A phenylalanine, next in sequence to an aspartate, stands out among the helices and loops of this site on a bacterial PIN domain-containing protein. Every structure and binding outcome here is predicted by computation, and none is measured.

Target: MSSSIAIVKWRGSCPSPPRATAAGGWSAAWPAPRRSAATSRRRSRLPTPGSRTPRDVKYLLDTQAWLWSVLDHPRLSRRARVALRAVPAQERVGIAAISLKEAAWHLARGRVVVDEDFGPWPLWLRTAASSPHIEVLPLTVDVAIESEQLGDSFPPDPADRLIAATARVQDLTLITSDRHIQKSGAVRTLW

Starting minibinder: DRLRRKYLRLFLRASGRPGLPEASFAADDADALSEFGFSPEEQEVFLRQFDEWFEKVKELRRQQ

In silico complex, binder last:
Amino acid sequence: MSSSIAIVKWRGSCPSPPRATAAGGWSAAWPAPRRSAATSRRRSRLPTPGSRTPRDVKYLLDTQAWLWSVLDHPRLSRRARVALRAVPAQERVGIAAISLKEAAWHLARGRVVVDEDFGPWPLWLRTAASSPHIEVLPLTVDVAIESEQLGDSFPPDPADRLIAATARVQDLTLITSDRHIQKSGAVRTLW
Amino acid sequence: DRLRRKYLRLFLRASGRPGLPEASFAADDADALSEFGFSPEEQEVFLRQFDEWFEKVKELRRQQ
Repeated sequence: MSSSIAIVKWRGSCPSPPRATAAGGWSAAWPAPRRSAATSRRRSRLPTPGSRTPRDVKYLLDTQAWLWSVLDHPRLSRRARVALRAVPAQERVGIAAISLKEAAWHLARGRVVVDEDFGPWPLWLRTAASSPHIEVLPLTVDVAIESEQLGDSFPPDPADRLIAATARVQDLTLITSDRHIQKSGAVRTLW
Repeated sequence: DRLRRKYLRLFLRASGRPGLPEASFAADDADALSEFGFSPEEQEVFLRQFDEWFEKVKELRRQQ
């Protein structure tokens, strides 16, 4: 486990605790899943329920990049800073809905510490997320499905999958420092 | 007001625009935005958005 700053790395997925099985069924042979995952092209022609990305959103920040941006942390890359500063005043930057959950998790455990002049951390989170320049993109059925179709090389962390899937469904460039996500080729990235 | 300036910094950072210096020499919000390279037209848009957002923030703080 390496964290340059523990405050921005979720400890990956927490698997559900094992629960008692209601049936003692082991050894039930499941059919092999069909290999029906087509190579994902951008799906901009297939409208999802609800709208596509608003015209004024081009970037999605992953949780770490978002928190580094809001905290003016030196770990935010220069290329990310340049790209974000170039966003016009009338346009927005996206975050996935799961990033709110991740941020809350880190804040509640003191892994991210914010200036106390902003009040307690729930107020800070409401304040930061309420900016009209931030578009919180929803966890839709299409995002959930896409998160399981990112390809065999994509990392297993559920939050990373939902974030990358959000970027793919909305045809956005993902701003992320995660080299495994960058190398997966599953989504356009910037860092 | 230092608190208002802290919220202006948060607003800009939450919009994806990090890097406003903590010790900005600007006397008011328009001067601070000029240091970011905002045109006067962009400043007007941002400051109107900020004022509306800041009113919501003040209400959120009251509900605490």

The binder ends at residue 64, so any higher number belongs to the target. The binder's first helix lies along Phe118, Asp117 and His133, the loop after it runs near Asp72 and Val87, and its fourth helix follows Leu123 to Pro132.

## Step 1: L3A/Y7N/F46M

The L3A/Y7N/F46M variant is predicted to bind far more loosely than the starting design. Binder Leu3 originally rests against Asp117, Tyr7 against Phe118 and Thr127, and Phe46 against His133. The variant has no reliable placement on the target. Removing two rings and shortening a leucine plausibly takes away too much nonpolar surface, and the starting design stays.

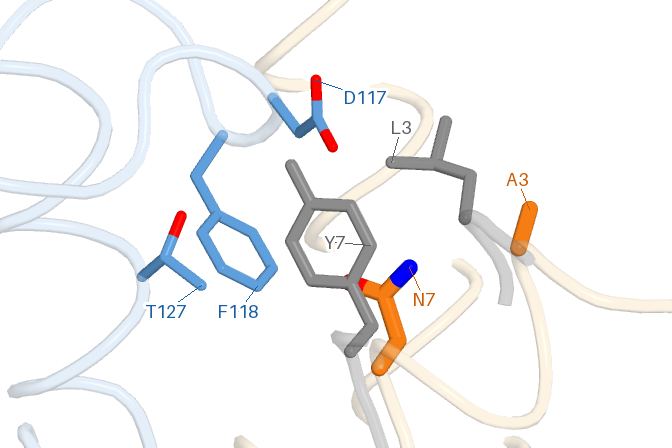
Y7N and L3A near Asp117, Phe118 and Thr127, with old side chains gray, new ones orange and target residues blue. These views use one predicted model apiece and draw its polar contacts as dashes; the description keeps to bonds found in a majority of the models.

## Step 2: R13A/F46R

Of the starting design and the R13A/F46R variant, the better predicted binder is the variant. Binder Ala13 still touches Asp72 but gives up arginine's salt bridge to it, along with the contacts to Ser69 and Val70. Arg46 lies against Ala89 instead of His133, and Trp53 gains Ser131. That salt bridge is evidently dispensable here, though the contacts do not clearly explain the gain. Both mutations carry forward.

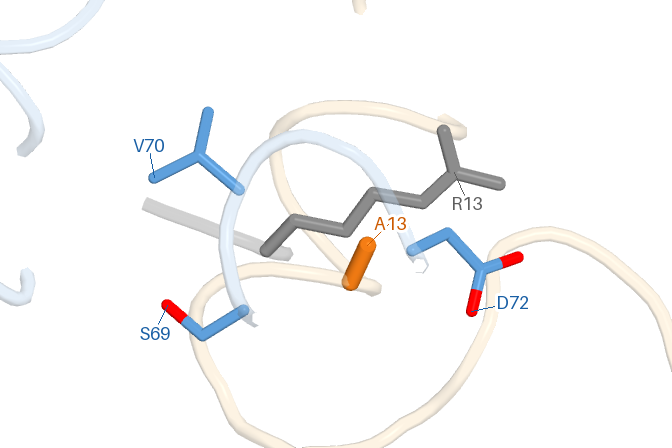
R13A beside the target's Ser69, Val70 and Asp72.

## Step 3: S15A

For the S15A variant, the predicted strength of binding persists. Alanine sits against the target's His133 just as serine does, suggesting that the hydroxyl adds little. A new salt bridge from binder Arg2 to Asp117 brings no evident benefit, and Ser15 stays.

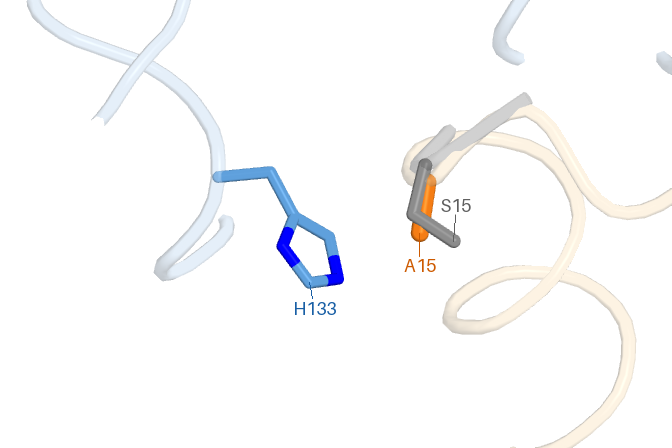
S15A beside the target's His133.

## Step 4: P18R/G19D/R46K

With P18R/G19D/R46K, the binder is expected to grip the target worse. Arg18 keeps proline's contact with Asp72 but brings a positive charge close to the target's Arg81, while Asp19 loses glycine's faint touch on Asp72. Lys46 keeps Ala89 and adds a hydrogen bond to His133, which Ser15 leaves. Charge repulsion and a less flexible residue 19 may outweigh the new bond. The variant is dropped.

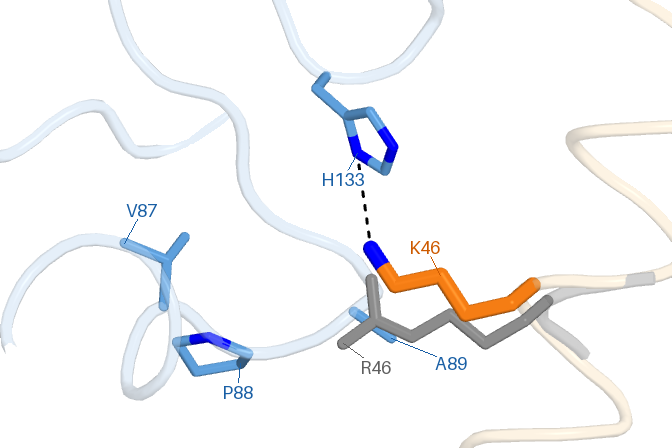
R46K near the target's Val87, Pro88, Ala89 and His133.

## Step 5: Y7K/V45L

Y7K/V45L gives a far looser predicted binder than the best design so far, and no dependable pose emerges. Binder Val45 only grazes Ala89 beforehand, whereas Tyr7 lies against Phe118 and Thr127. Trading that ring for a flexible, charged chain is the likelier cause, though it is not tested alone. Neither mutation is kept.

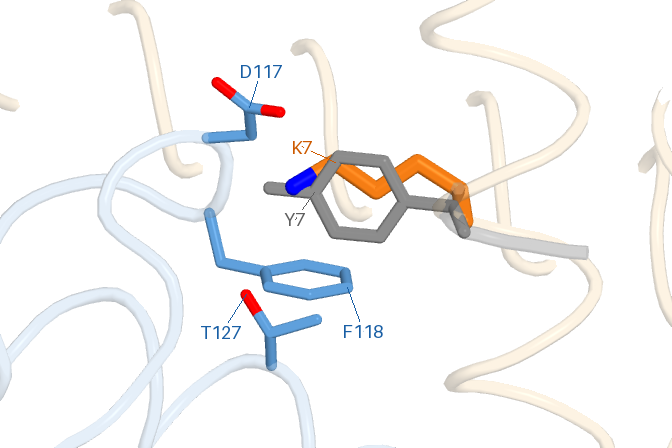
Y7K near the target's Asp117, Phe118 and Thr127.

## Step 6: V57D/R61I

Between the best design so far and V57D/R61I, the prediction favors the former by a wide margin. The variant's position on the target is uncertain. Isoleucine cannot make binder Arg61's hydrogen bond to the Asp117 backbone, and aspartate puts a charge where Val57 brushes Thr127. Either could be costly, and both are discarded.

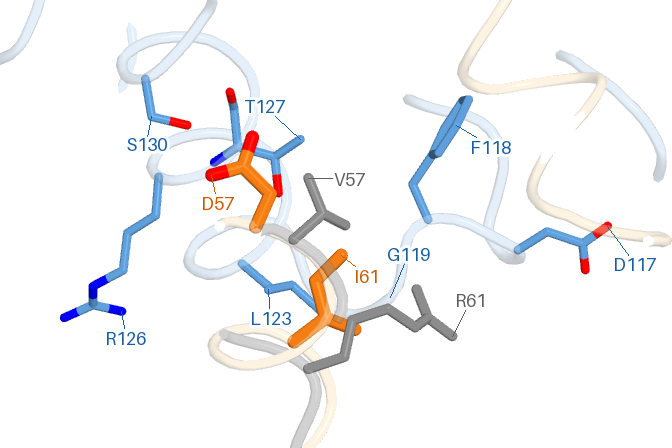
R61I and V57D, with the variant laid onto the earlier pose, near Asp117, Phe118, Leu123 and Thr127.

## Step 7: L10E/A13G/R61K

For L10E/A13G/R61K, predicted binding weakens. Binder Glu10 keeps leucine's contacts with Val70 and Phe118 and hydrogen-bonds to Trp124, but burying a carboxylate among these nonpolar groups probably carries a cost. Gly13 leaves Asp72 and may loosen the helix. Lys61 still meets Leu123 but loses the bond to the Asp117 backbone. The variant is set aside.

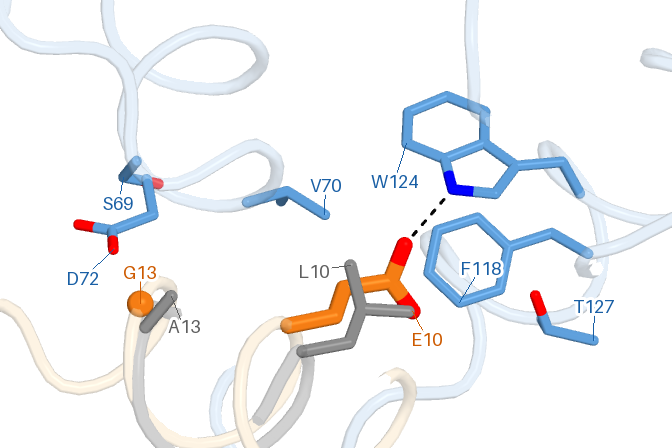
L10E and A13G among the target's Ser69, Val70, Asp72, Phe118, Trp124 and Thr127.

## Step 8: A14L/G16Q/R61F

With A14L/G16Q/R61F, the modelled grip is worse. Binder Leu14 packs against Val70, Ala128 and Ser131, where alanine makes only light contact. Gln16 reaches Leu84 and Val93 but loses glycine's backbone hydrogen bond to Arg85, and Phe61 keeps Leu123 without bonding to Asp117. The added packing may not repay the lost bonds, and nothing carries forward.

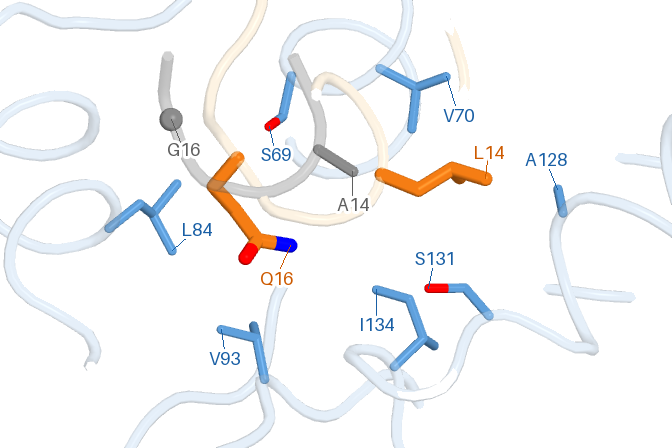
A14L and G16Q near the target's Val70, Leu84, Val93, Ala128 and Ser131.

## Step 9: L3I/Y7F/A13E

The L3I/Y7F/A13E variant is computed to be a much looser binder than the best design so far. Binder Ile3 and Phe7 keep their predecessors' contacts with Asp117, Phe118 and Thr127. Glu13, however, sets a negative charge beside Asp72. Repulsion is the most visible explanation, although the other mutations may contribute. All are dropped.

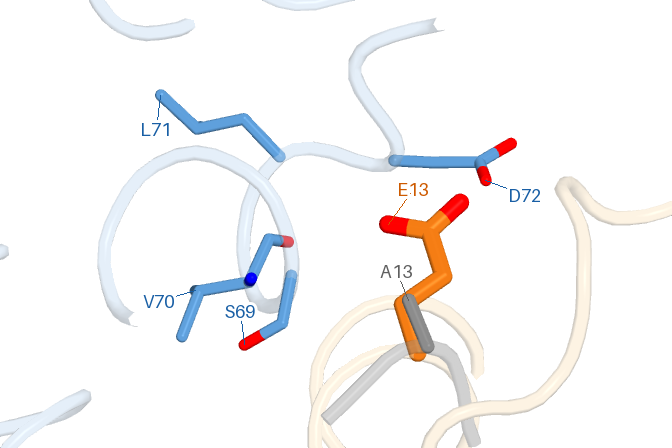
A13E beside the target's Ser69, Val70, Leu71 and Asp72.

## Step 10: L3K/R17N/L60K

Set against L3K/R17N/L60K, the best design so far is by far the stronger predicted binder, and it stays. Binder Lys3 scarcely reaches Asp117. Asn17 removes a like charge near Arg85 but also loses the packing and backbone hydrogen bond there. Lys60 abandons leucine's contact with Arg126, perhaps because both are positive. The interface thins in several places at once.

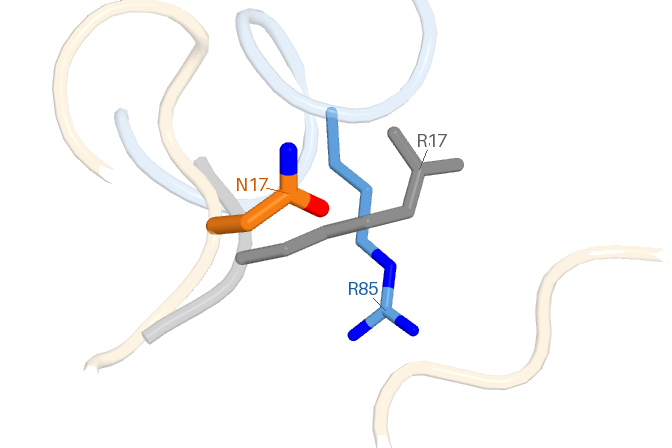
R17N beside the target's Arg85.

## Step 11: L10M

For L10M, the predicted strength of binding grows. Binder Met10 retains leucine's contacts with Val70 and Phe118 and extends to Trp124, Thr127 and Ala128. Its longer, unbranched chain appears to fill this largely nonpolar pocket without the charge that glutamate brings. As a lone mutation it can take the credit, and it carries forward.

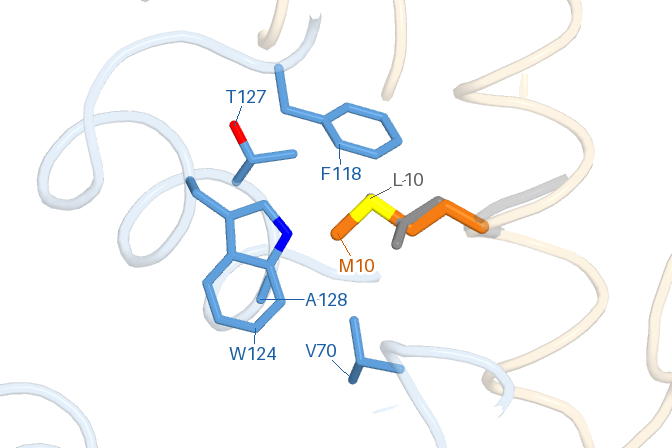
L10M among the target's Val70, Phe118, Trp124, Thr127 and Ala128.

## Step 12: V45E

With V45E, the binder is predicted to hold the target about as well as before. Glutamate touches the target's Ala89 as valine does. This position probably lies at the rim, where a charge can stay in water. Val45 is retained.

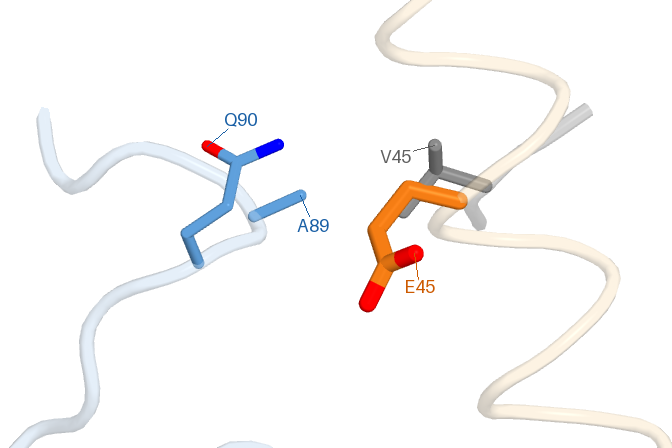
V45E near the target's Ala89 and Gln90.

## Step 13: A14Q/R17Y/Q49L

A14Q/R17Y/Q49L yields a tighter predicted binder than the best design so far. Binder Gln14 packs against Val70 and hydrogen-bonds to Ser131, which neither alanine nor leucine can do with its side chain. Tyr17 lies against Arg85 without arginine's positive charge, though the bond to that backbone goes. Leu49 loses a bond to the Ala89 backbone but offers Pro132 a nonpolar partner. Their shares cannot be separated, and all carry forward.

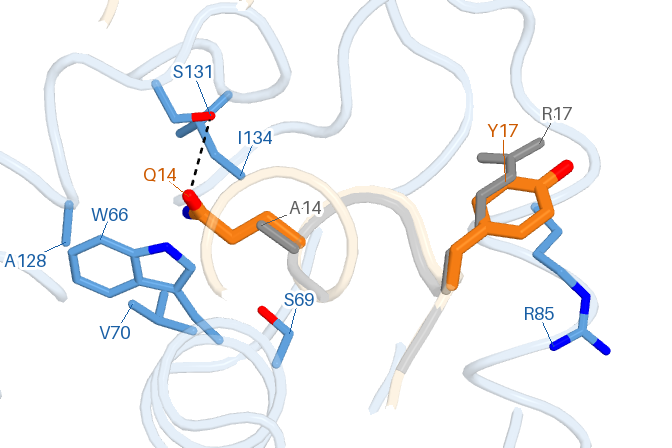
A14Q and R17Y near the target's Ser69, Val70, Arg85 and Ser131.

## Step 14: Y17F

Of the best design so far and the Y17F variant, neither is the better predicted binder. Phenylalanine rests on the target's Arg85 as tyrosine does, so the ring seems to supply the contact without help from the hydroxyl. Tyr17 stays.

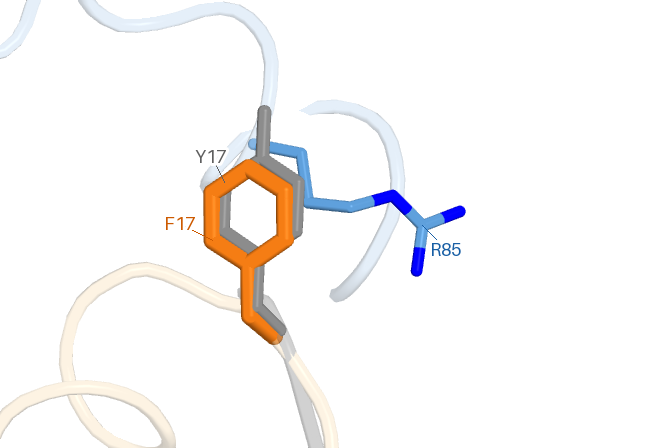
Y17F beside the target's Arg85.

## Step 15: D28P/S34T

For D28P/S34T, predicted binding holds steady. Neither binder position makes lasting contact with the target before or after, which fits the outcome, although Lys6 stops packing against Asp117. The mutations are not adopted.

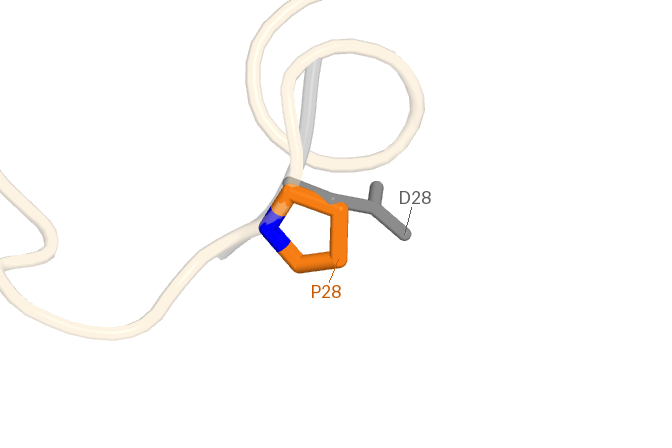
D28P, with no target residue close enough to be drawn.

## Step 16: L3N/S15F

With L3N/S15F, the expected grip is worse. Binder Asn3 hardly reaches Asp117, where leucine packs. Phe15 keeps His133 and gains a backbone hydrogen bond with Arg85, but Phe11 leaves His133 and Gln14 loses its bond to Ser131. Since alanine is tolerated at position 15, the bulky ring may be displacing its neighbors. The variant is dropped.

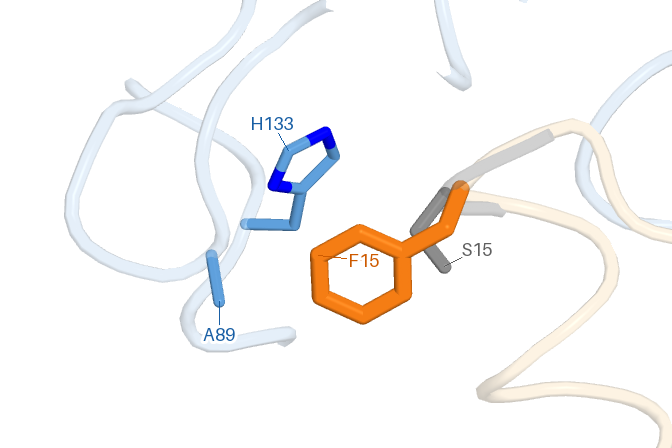
S15F near the target's Ala89 and His133.

## Step 17: K6R/M10N/L60F

The K6R/M10N/L60F variant is predicted to bind far more loosely than the best design so far. The pose shifts, and none of the new side chains stays in contact. Binder Lys6's salt bridges to Asp115 and Asp117, Met10's pocket contacts and Leu60's contact with Arg126 all vanish. A short, polar asparagine seems ill suited to the pocket, but the shift obscures each mutation's part. None is kept.

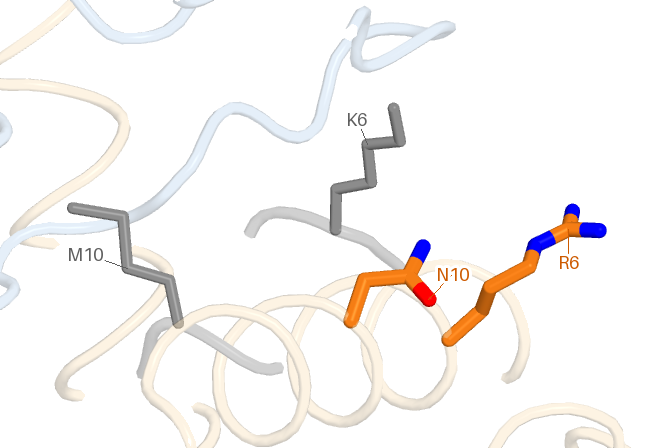
M10N and K6R, with the old binder laid onto the new pose and no target residue close enough to be drawn.

## What this target wants

The best design overall comes from step 13 and carries L10M/R13A/A14Q/R17Y/F46R/Q49L. It is predicted to bind far better than the start, with a confidently modelled interface.

Final design: DRLRRKYLRMFLAQSGYPGLPEASFAADDADALSEFGFSPEEQEVRLRLFDEWFEKVKELRRQQ

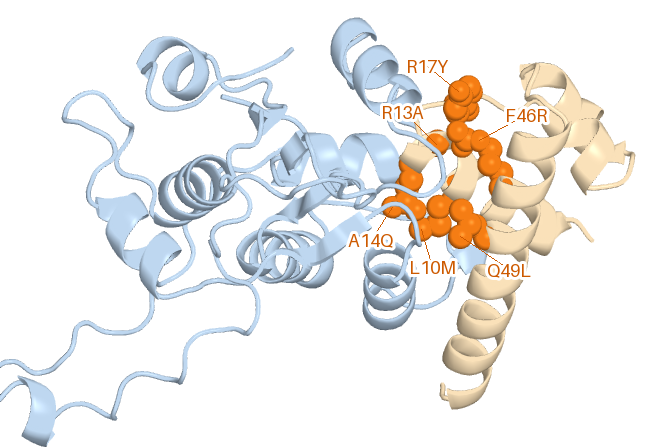
The final complex, with the target pale blue, the binder pale orange and side chains that differ from the start as orange spheres.

The predictions favor a long, nonpolar side chain at binder position 10, with methionine reaching Val70, Phe118 and Trp124. Tyr7 against Phe118, Phe11 against His133 and Trp53 along Thr127 to Pro132 supply aromatic packing, though the last two are never varied. The favored combination also has a small residue at 13, glutamine at 14 bonding to Ser131, a ring at 17 against Arg85, arginine at 46 and leucine at 49.

Around this core, the predictions favor keeping Leu3, Gly16, Leu60, Lys6 for the target's aspartates and Arg61 for its backbone, although these are only changed alongside other mutations. Position 45 tolerates a charge, and 15 accepts serine or alanine. The less favored designs suggest avoiding polar or charged replacements at 7 and 10, bulk at 15, an acid beside Asp72 and a positive charge beside Arg81 or Arg126.